Side-chain changes in a minibinder against a Devosia Hsp90 activator homologue domain

The target is the Activator of Hsp90 ATPase homologue 1/2-like C-terminal domain-containing protein from Devosia, possibly a single domain of it: MTKTQHKLEIVRIFEATPEQVYAAWTDIDTMRRWFGHLVEADARVGGSYRVENPSGNGGKFAHVGKYLVLEPARRIVMSFSFEGTETHGFTDEYIEMQFRPLSGGRTEMRFTNAWNGPGMDEAEQGALNEGWTTWFDQLERALSGPDVVALY

The starting design is a minibinder of 71 residues: MPLREGIRALAELLRALGYPEEVIRELERVRSFEELERFLEELARRFPDSYIRIVVSERGRVIPIFPPRRR

A model of the two together, with the target as the first chain:
Amino acid sequence: MTKTQHKLEIVRIFEATPEQVYAAWTDIDTMRRWFGHLVEADARVGGSYRVENPSGNGGKFAHVGKYLVLEPARRIVMSFSFEGTETHGFTDEYIEMQFRPLSGGRTEMRFTNAWNGPGMDEAEQGALNEGWTTWFDQLERALSGPDVVALY
Amino acid sequence: MPLREGIRALAELLRALGYPEEVIRELERVRSFEELERFLEELARRFPDSYIRIVVSERGRVIPIFPPRRR
Repeated sequence: MTKTQHKLEIVRIFEATPEQVYAAWTDIDTMRRWFGHLVEADARVGGSYRVENPSGNGGKFAHVGKYLVLEPARRIVMSFSFEGTETHGFTDEYIEMQFRPLSGGRTEMRFTNAWNGPGMDEAEQGALNEGWTTWFDQLERALSGPDVVALY
Repeated sequence: MPLREGIRALAELLRALGYPEEVIRELERVRSFEELERFLEELARRFPDSYIRIVVSERGRVIPIFPPRRR
């Protein structure tokens, strides 16, 4: 028992259709609105993606991977790695998104981040959850229509 | 967990993220968990436009948060 698979699960509801939420992971222009400032993506099974963000100190960081499963409007699996150095000891890391339509034009996204390697204590899990939640808050804004009508 | 292993992992992360070597040397002089927490608070203040935050767990594991929460 030298390695065990670990998972973090997050469920989010978006005010968007399953097709729209699915496109936010596969369409470069949409991905640039929430996931990375620079995005390269070949949204085909076996296709690569790279999402890059500035680090805020003149540097940058990026996440890379491949699309492993693409089931339109229903499910995505992507391998997922931090480009550069390994900071968690994770291997075989991937993310999975499952989309379920809800009434009122909404979508439930069930998100799983899974990896082999060390488990995480409660504080470590909280930090990882906070990171994904921050990205998903940005995704929610990216999926919203223009509803920022300023009351002056 | 020895604090030194956590500091080495953090130094590698900060280099990969493009932090100046002066910052890395400051990090390597940290000797306690309290000093590390202060170092990280100051780092966030010195580089406020960073897209990342860093949490060090009680076990000394370095956990980057990507991206940092935005206003």

The site spans three parts of the target. Strand residues P54, S55, F61 and H63, with nearby N57 and F82, meet the binder's first helix and loops. A helical face bearing E124, A127 and E130 meets the binder's two strands and adjoining loops. Target loops carrying T87, H88, P118 and G119 lie against the binder's second strand.

All complexes described here are computer models, and every binding outcome is predicted from them rather than measured. Each candidate is made from, and compared with, the best design so far, called the template.

1. The candidate carries Y51->F and I65->S, both in loops. Y51 rests on the target's P54 and F61 and shares a backbone hydrogen bond with S55, while I65 lies against the target's A127. Computed binding is about level, and the template stays. F51 keeps the backbone bond but trades F61 for S55 and G56, and S65 hydrogen-bonds to the A127 backbone. The binder's F66 loses the target's H63 and F82, so gains and losses may cancel.

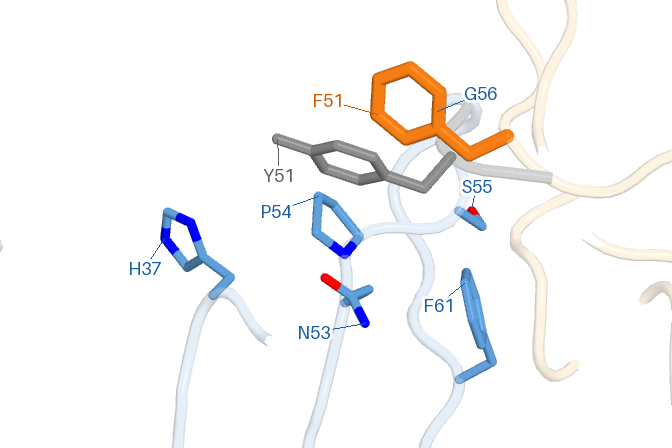
Y51->F near target P54, S55, G56 and F61, with the old side chain gray, the new one orange and target residues blue. Throughout, dashed lines are the polar contacts of just the one model drawn; the text counts only contacts that most of the models share.

2. The changes are E12->A in the first helix and F47->Y and R53->Q in loops. E12 grazes the target's T85, F47 lies against its N57, and R53 forms a salt bridge with its E130. The predicted effect is neutral, and none is kept. The model cannot place this candidate reliably, so the tie is only weak evidence that the salt bridge is dispensable.

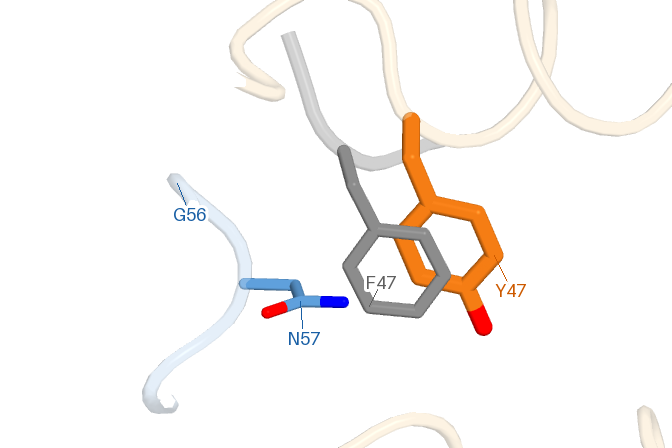
F47->Y beside target G56 and N57.

3. This candidate combines E5->R and A16->V in the first helix with I52->V in a loop. E5 has no lasting target contact, A16 brushes the target's K60, and I52 sits against its F61. The candidate comes out ahead in the prediction and becomes the template. R5 remains free of steady contacts, V16 lightly touches G59 and K60, and V52 still meets F61. Such similar contacts do not explain the gain or single out one change.

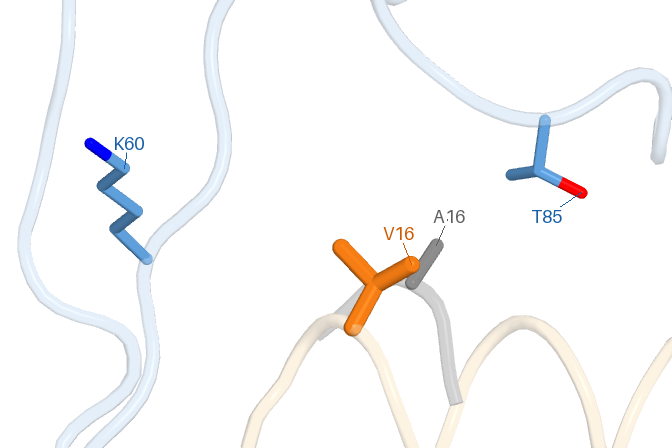
A16->V near target K60 and T85.

4. R61->I alters the second strand, where the arginine lies against the target's P118 and E124, hydrogen-bonds to the G119 backbone and forms a salt bridge with E124. Predicted binding hardly moves, and the template is retained. I61 preserves the packing without either polar bond. Elsewhere the binder's P68 gains the target's Q138, while Y51 and P67 shed contacts. The charge at position 61 appears unnecessary, perhaps because an exposed salt bridge competes with water.

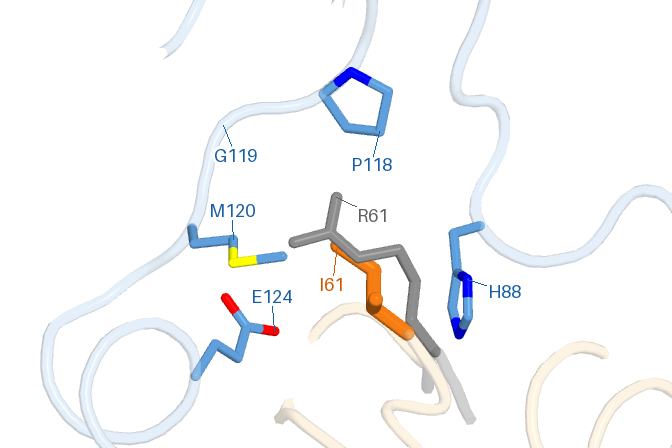
R61->I with target H88, P118, G119, M120 and E124.

5. S50->Y is paired with I65->S. The loop residue S50 hydrogen-bonds to the target's N57 and S55 backbone, and I65 lies on its A127 and E130. The result is a predicted gain, and both changes are carried forward. Y50 leans on P54, a favorable pairing of aromatic ring and proline, while S65 bonds to the backbone of A127 and G131. The binder's V52, V55 and R59 engage the target's S55, A127 and E124 respectively, although Y51 loses its backbone bond and packing. Since I65->S also featured in the first candidate's tie, the benefit may depend on Y50 or on the combination.

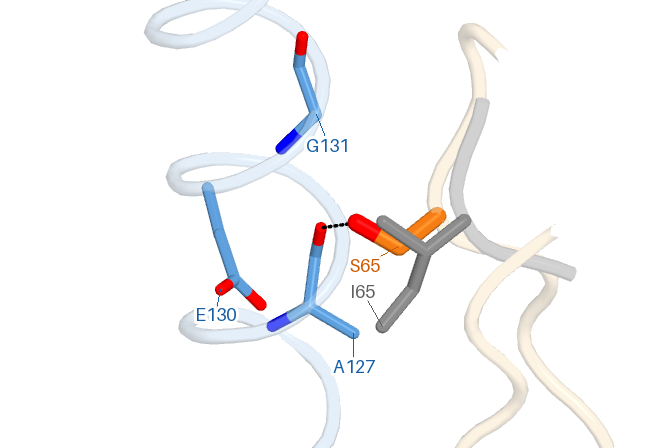
I65->S beside target A127, E130 and G131.

6. The changes are V16->L and Y51->V. The helical V16 now nestles against the target's F82 and T85, whereas Y51 only skims S55 and G56. This candidate is predicted to bind worse and is set aside. No dependable complex emerges. A longer leucine could crowd its neighbors, or the loop could miss its aromatic ring, and the pair cannot distinguish these explanations.

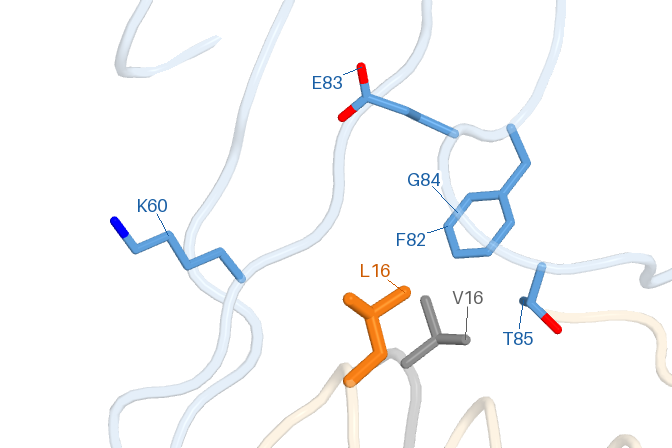
V16->L near target K60, F82, G84 and T85.

7. Y50->R, I63->M and P67->S are made together. Y50 covers the target's P54; I63, on the second strand, lies among its H88, M120, E124, A127 and L128; and the loop residue P67 meets its G131, T134 and W135. Computed binding goes down sharply, so the template stands. The binding geometry is uncertain. Each change replaces a ring or branched side chain with a more flexible one, which may loosen several packed regions at once.

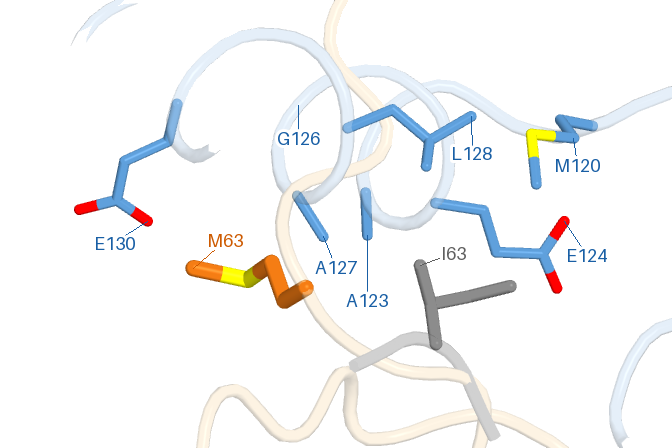
I63->M, with the variant laid onto the earlier design's pose, near target M120, E124, A127 and L128.

8. F47->Y is now made alone, at a loop position that rests on the target's G56 and N57. The prediction is essentially unchanged, as is the template. Y47 touches the same residues, and its added hydroxyl apparently finds no useful partner.

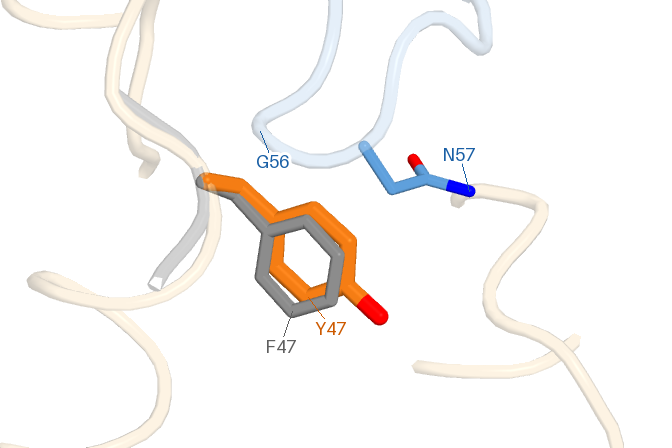
F47->Y alongside target G56 and N57.

9. P67->N replaces the proline lying against G131, T134 and W135 of the target helix. The predicted effect is negative, and proline is retained. The model offers no trustworthy placement, but this single change does tie the loss to position 67. Proline restrains the backbone and presents a nonpolar ring to tryptophan, and asparagine probably supplies neither benefit.

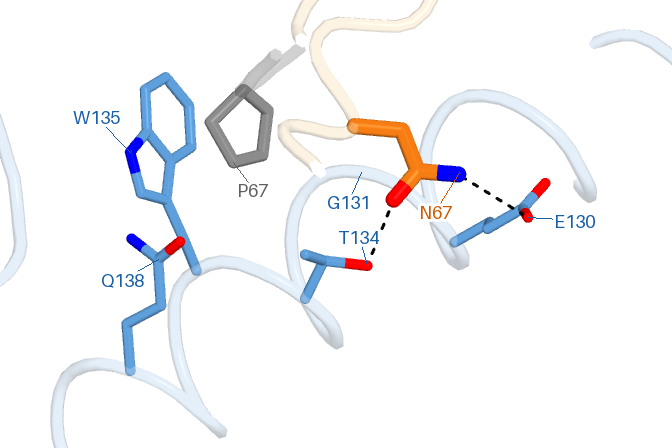
P67->N near target G131, T134 and W135.

10. F47->S exchanges the ring that contacts the target's G56 and N57 for a small polar group. Computed binding goes up, making this the template. S47 only brushes those residues, and the binder's R69 gains contact with the target's T134. Given that tyrosine was neutral here, removing aromatic bulk beside a polar target loop may let the binder settle more comfortably.

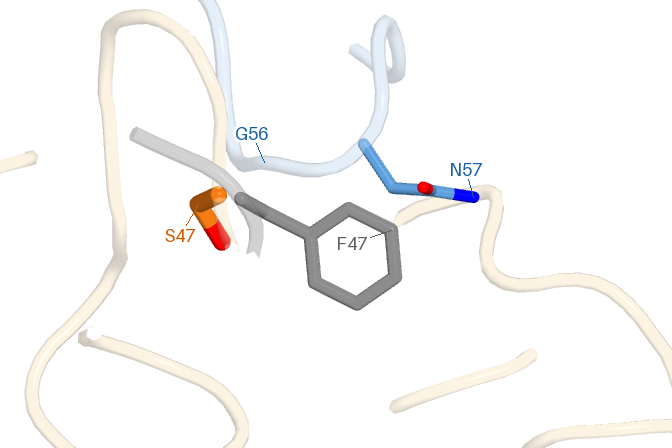
F47->S beside target G56 and N57.

11. The candidate combines two loop changes, Y50->S and F66->Y. Y50 contacts the target's P54 and Y152, and F66 sits among its F61, H63, F82 and W135. A large predicted loss follows, and neither change is adopted. With no reliable complex, the cause is open. Serine gives up the ring packing at position 50, while tyrosine may force a hydroxyl into an aromatic pocket without a hydrogen-bond partner.

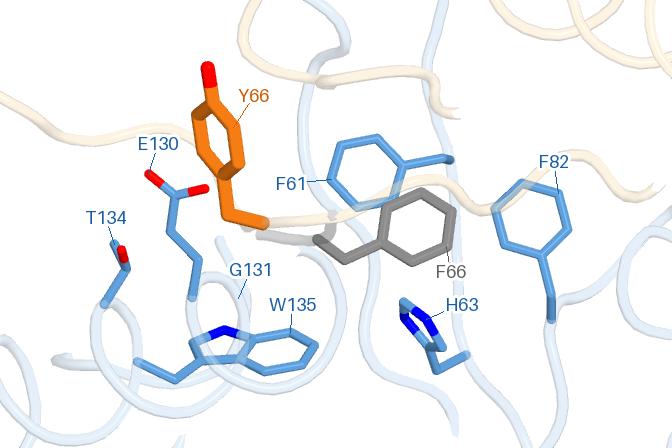
F66->Y among target F61, H63, F82 and W135.

12. E37->D shortens an acidic side chain in the third helix that has no persistent contact with the target. The candidate is predicted to bind better and takes over as template. D37 likewise stays off the interface. The binder's Y50 gains the target's H37, and R61 loses P118. Any effect is presumably indirect, and these contacts do not account for it.

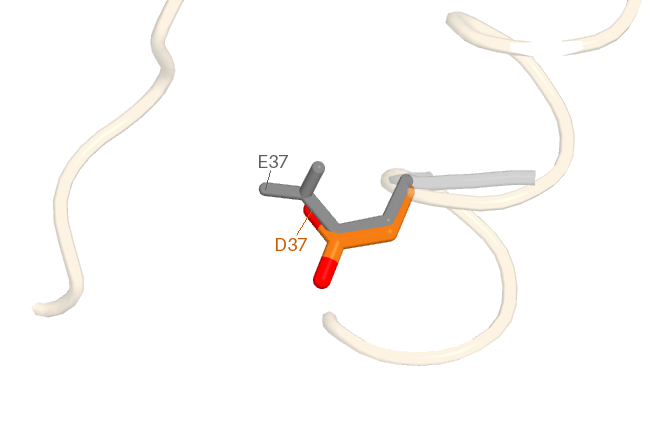
E37->D, with no target residue close enough to be drawn.

13. L36->I in the third helix accompanies R53->P in a loop. L36 makes no steady target contact, while R53 lies against the target's E130 and forms a salt bridge with it. The predicted effect is positive, and both changes enter the template. Neither new residue holds a target contact, but the binder's V55 now reaches A123. Proline may stiffen the approach to the first strand, though I36 could equally contribute. The E130 salt bridge appears expendable, in keeping with the second candidate.

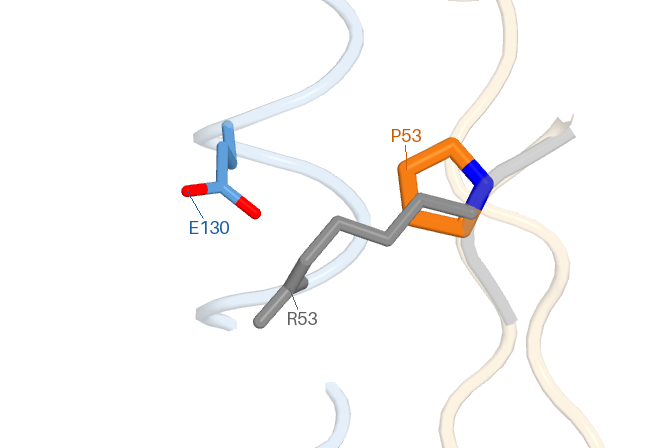
R53->P near target E130.

14. The changes are L17->H, P67->T and R70->N. L17, in the first helix, lies on the target's S55 and F61 and bonds to S55 through its backbone. P67 rests on the target's G131, T134 and W135, and the loop residue R70 has no stable partner. The candidate comes out far behind in the prediction and is dropped. Its placement is unresolved. Losing P67 was already costly alone, and a polar histidine against F61 may add to the penalty.

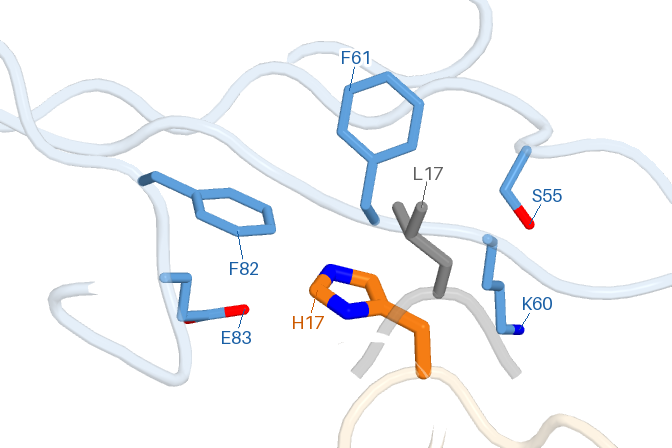
L17->H, with the variant laid onto the earlier design's pose, near target S55, F61 and F82.

15. I63->P is combined with P68->Q. I63 fits against the target's M120, E124, A127 and L128, and the loop residue P68 against its N53, P54 and F61. The candidate is predicted to bind much worse, leaving the template in place. No convincing arrangement is found. Proline lacks the backbone NH used in strand pairing, and glutamine replaces a compact ring with a flexible polar chain, so either could be responsible.

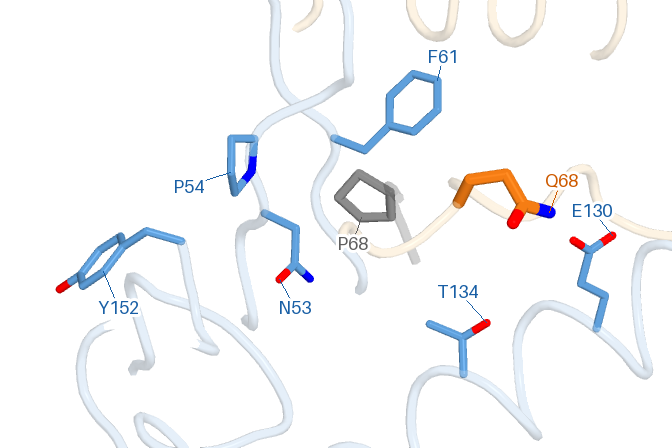
P68->Q near target N53, P54 and F61.

16. This candidate carries Y51->L and R61->Y. Y51 has only glancing contact with the target's S55, and R61 lies along its E124. The predicted loss is large, and the template is unchanged. L51 skims G56, Y61 leaves E124 for H88 and P118, and the binder's V16 loses the target's G84. Both candidates lacking a ring at position 51 fall behind in the prediction, suggesting that it supports the binder's own loop, although neither isolates it.

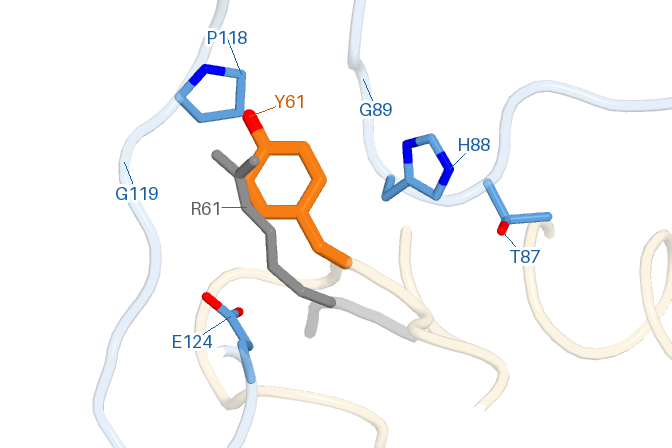
R61->Y near target H88, P118 and E124.

17. L13->F in the first helix is paired with R59->W in the loop between the strands. L13 contacts the target's F82, while R59 hydrogen-bonds to its G119 backbone and forms a salt bridge with E124. Computed binding goes down, and the pair is discarded. F13 keeps F82 and adds T87, but W59 merely grazes D121 and E124, and the binder's V55 loses A123. The missing arginine bonds are a plausible cause, since tryptophan cannot complement this acidic patch.

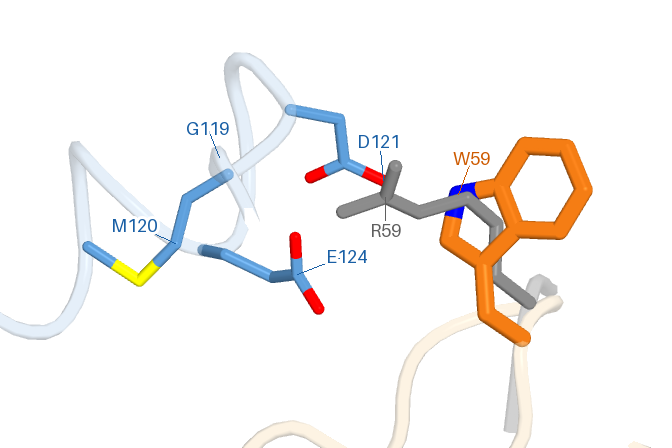
R59->W near target G119, D121 and E124.

18. L13->Y is made with R61->Y, at positions that touch the target's F82 and E124 respectively. The prediction shows no clear difference, so the template is kept. Y13 lies against F82, T85 and H88 and hydrogen-bonds to both the side chain and backbone of H88. Y61 moves to P118, and the binder's I63 loses the target's L128. The new bonds may offset lost packing. R61->Y is tolerated in this setting, which adds suspicion to Y51->L in candidate 16.

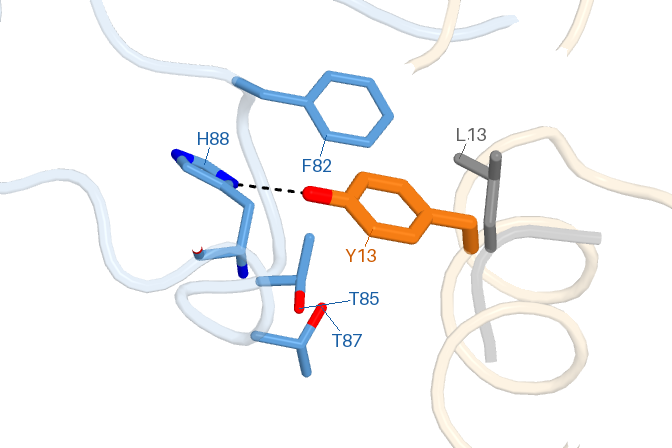
L13->Y with target F82, T85, T87 and H88.

The best design overall is candidate 13, which carries E5->R, A16->V, L36->I, E37->D, F47->S, S50->Y, I52->V, R53->P and I65->S. It is predicted to bind far better than the starting design, and its interface is modeled with confidence.

Its sequence is: MPLRRGIRALAELLRVLGYPEEVIRELERVRSFEEIDRFLEELARRSPDYYVPIVVSERGRVIPSFPPRRR

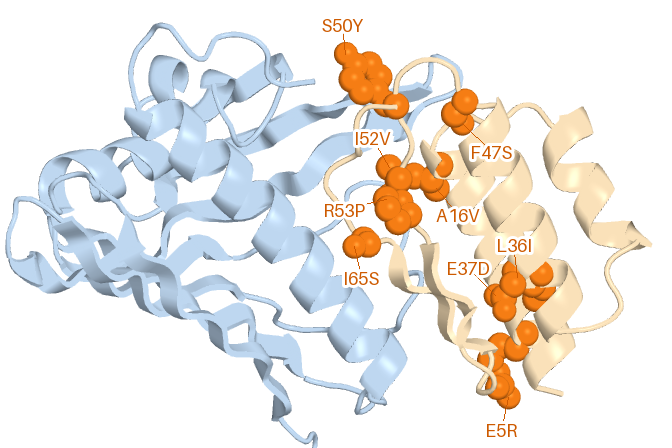
The final complex, with the target pale blue, the binder pale orange and side chains that differ from the start as orange spheres.

The predictions favor a binder that covers the target's aromatic surface with closely fitting nonpolar side chains. The binder's L13, V16, L17 and V52 gather around the target's F61 and F82, while F66 reaches both of these along with H63 and W135. The binder's P67 lies on the target's G131, T134 and W135, and P68 and the Y50 ring meet its P54. Along the target helix, branched V55 and I63 cover the stretch from A123 to L128, and a small S65 bonds to the backbone. Polar contacts complete the interface, with the binder's S57 and R59 engaging the target's E124, E12 bonding to T85 and R69 to T134.

The predictions also favor a small polar residue over a ring at binder position 47. They do not require arginine at 53 or 61, and position 13 can accommodate tyrosine. The clearest thing to avoid is replacing P67, for which a single change gives a predicted loss. Evidence from combined changes also argues, less firmly, against added polarity at 17, 66 or 68, a longer side chain at 16, methionine or proline at 63, and removal of the rings at 50 and 51 or the charge at 59.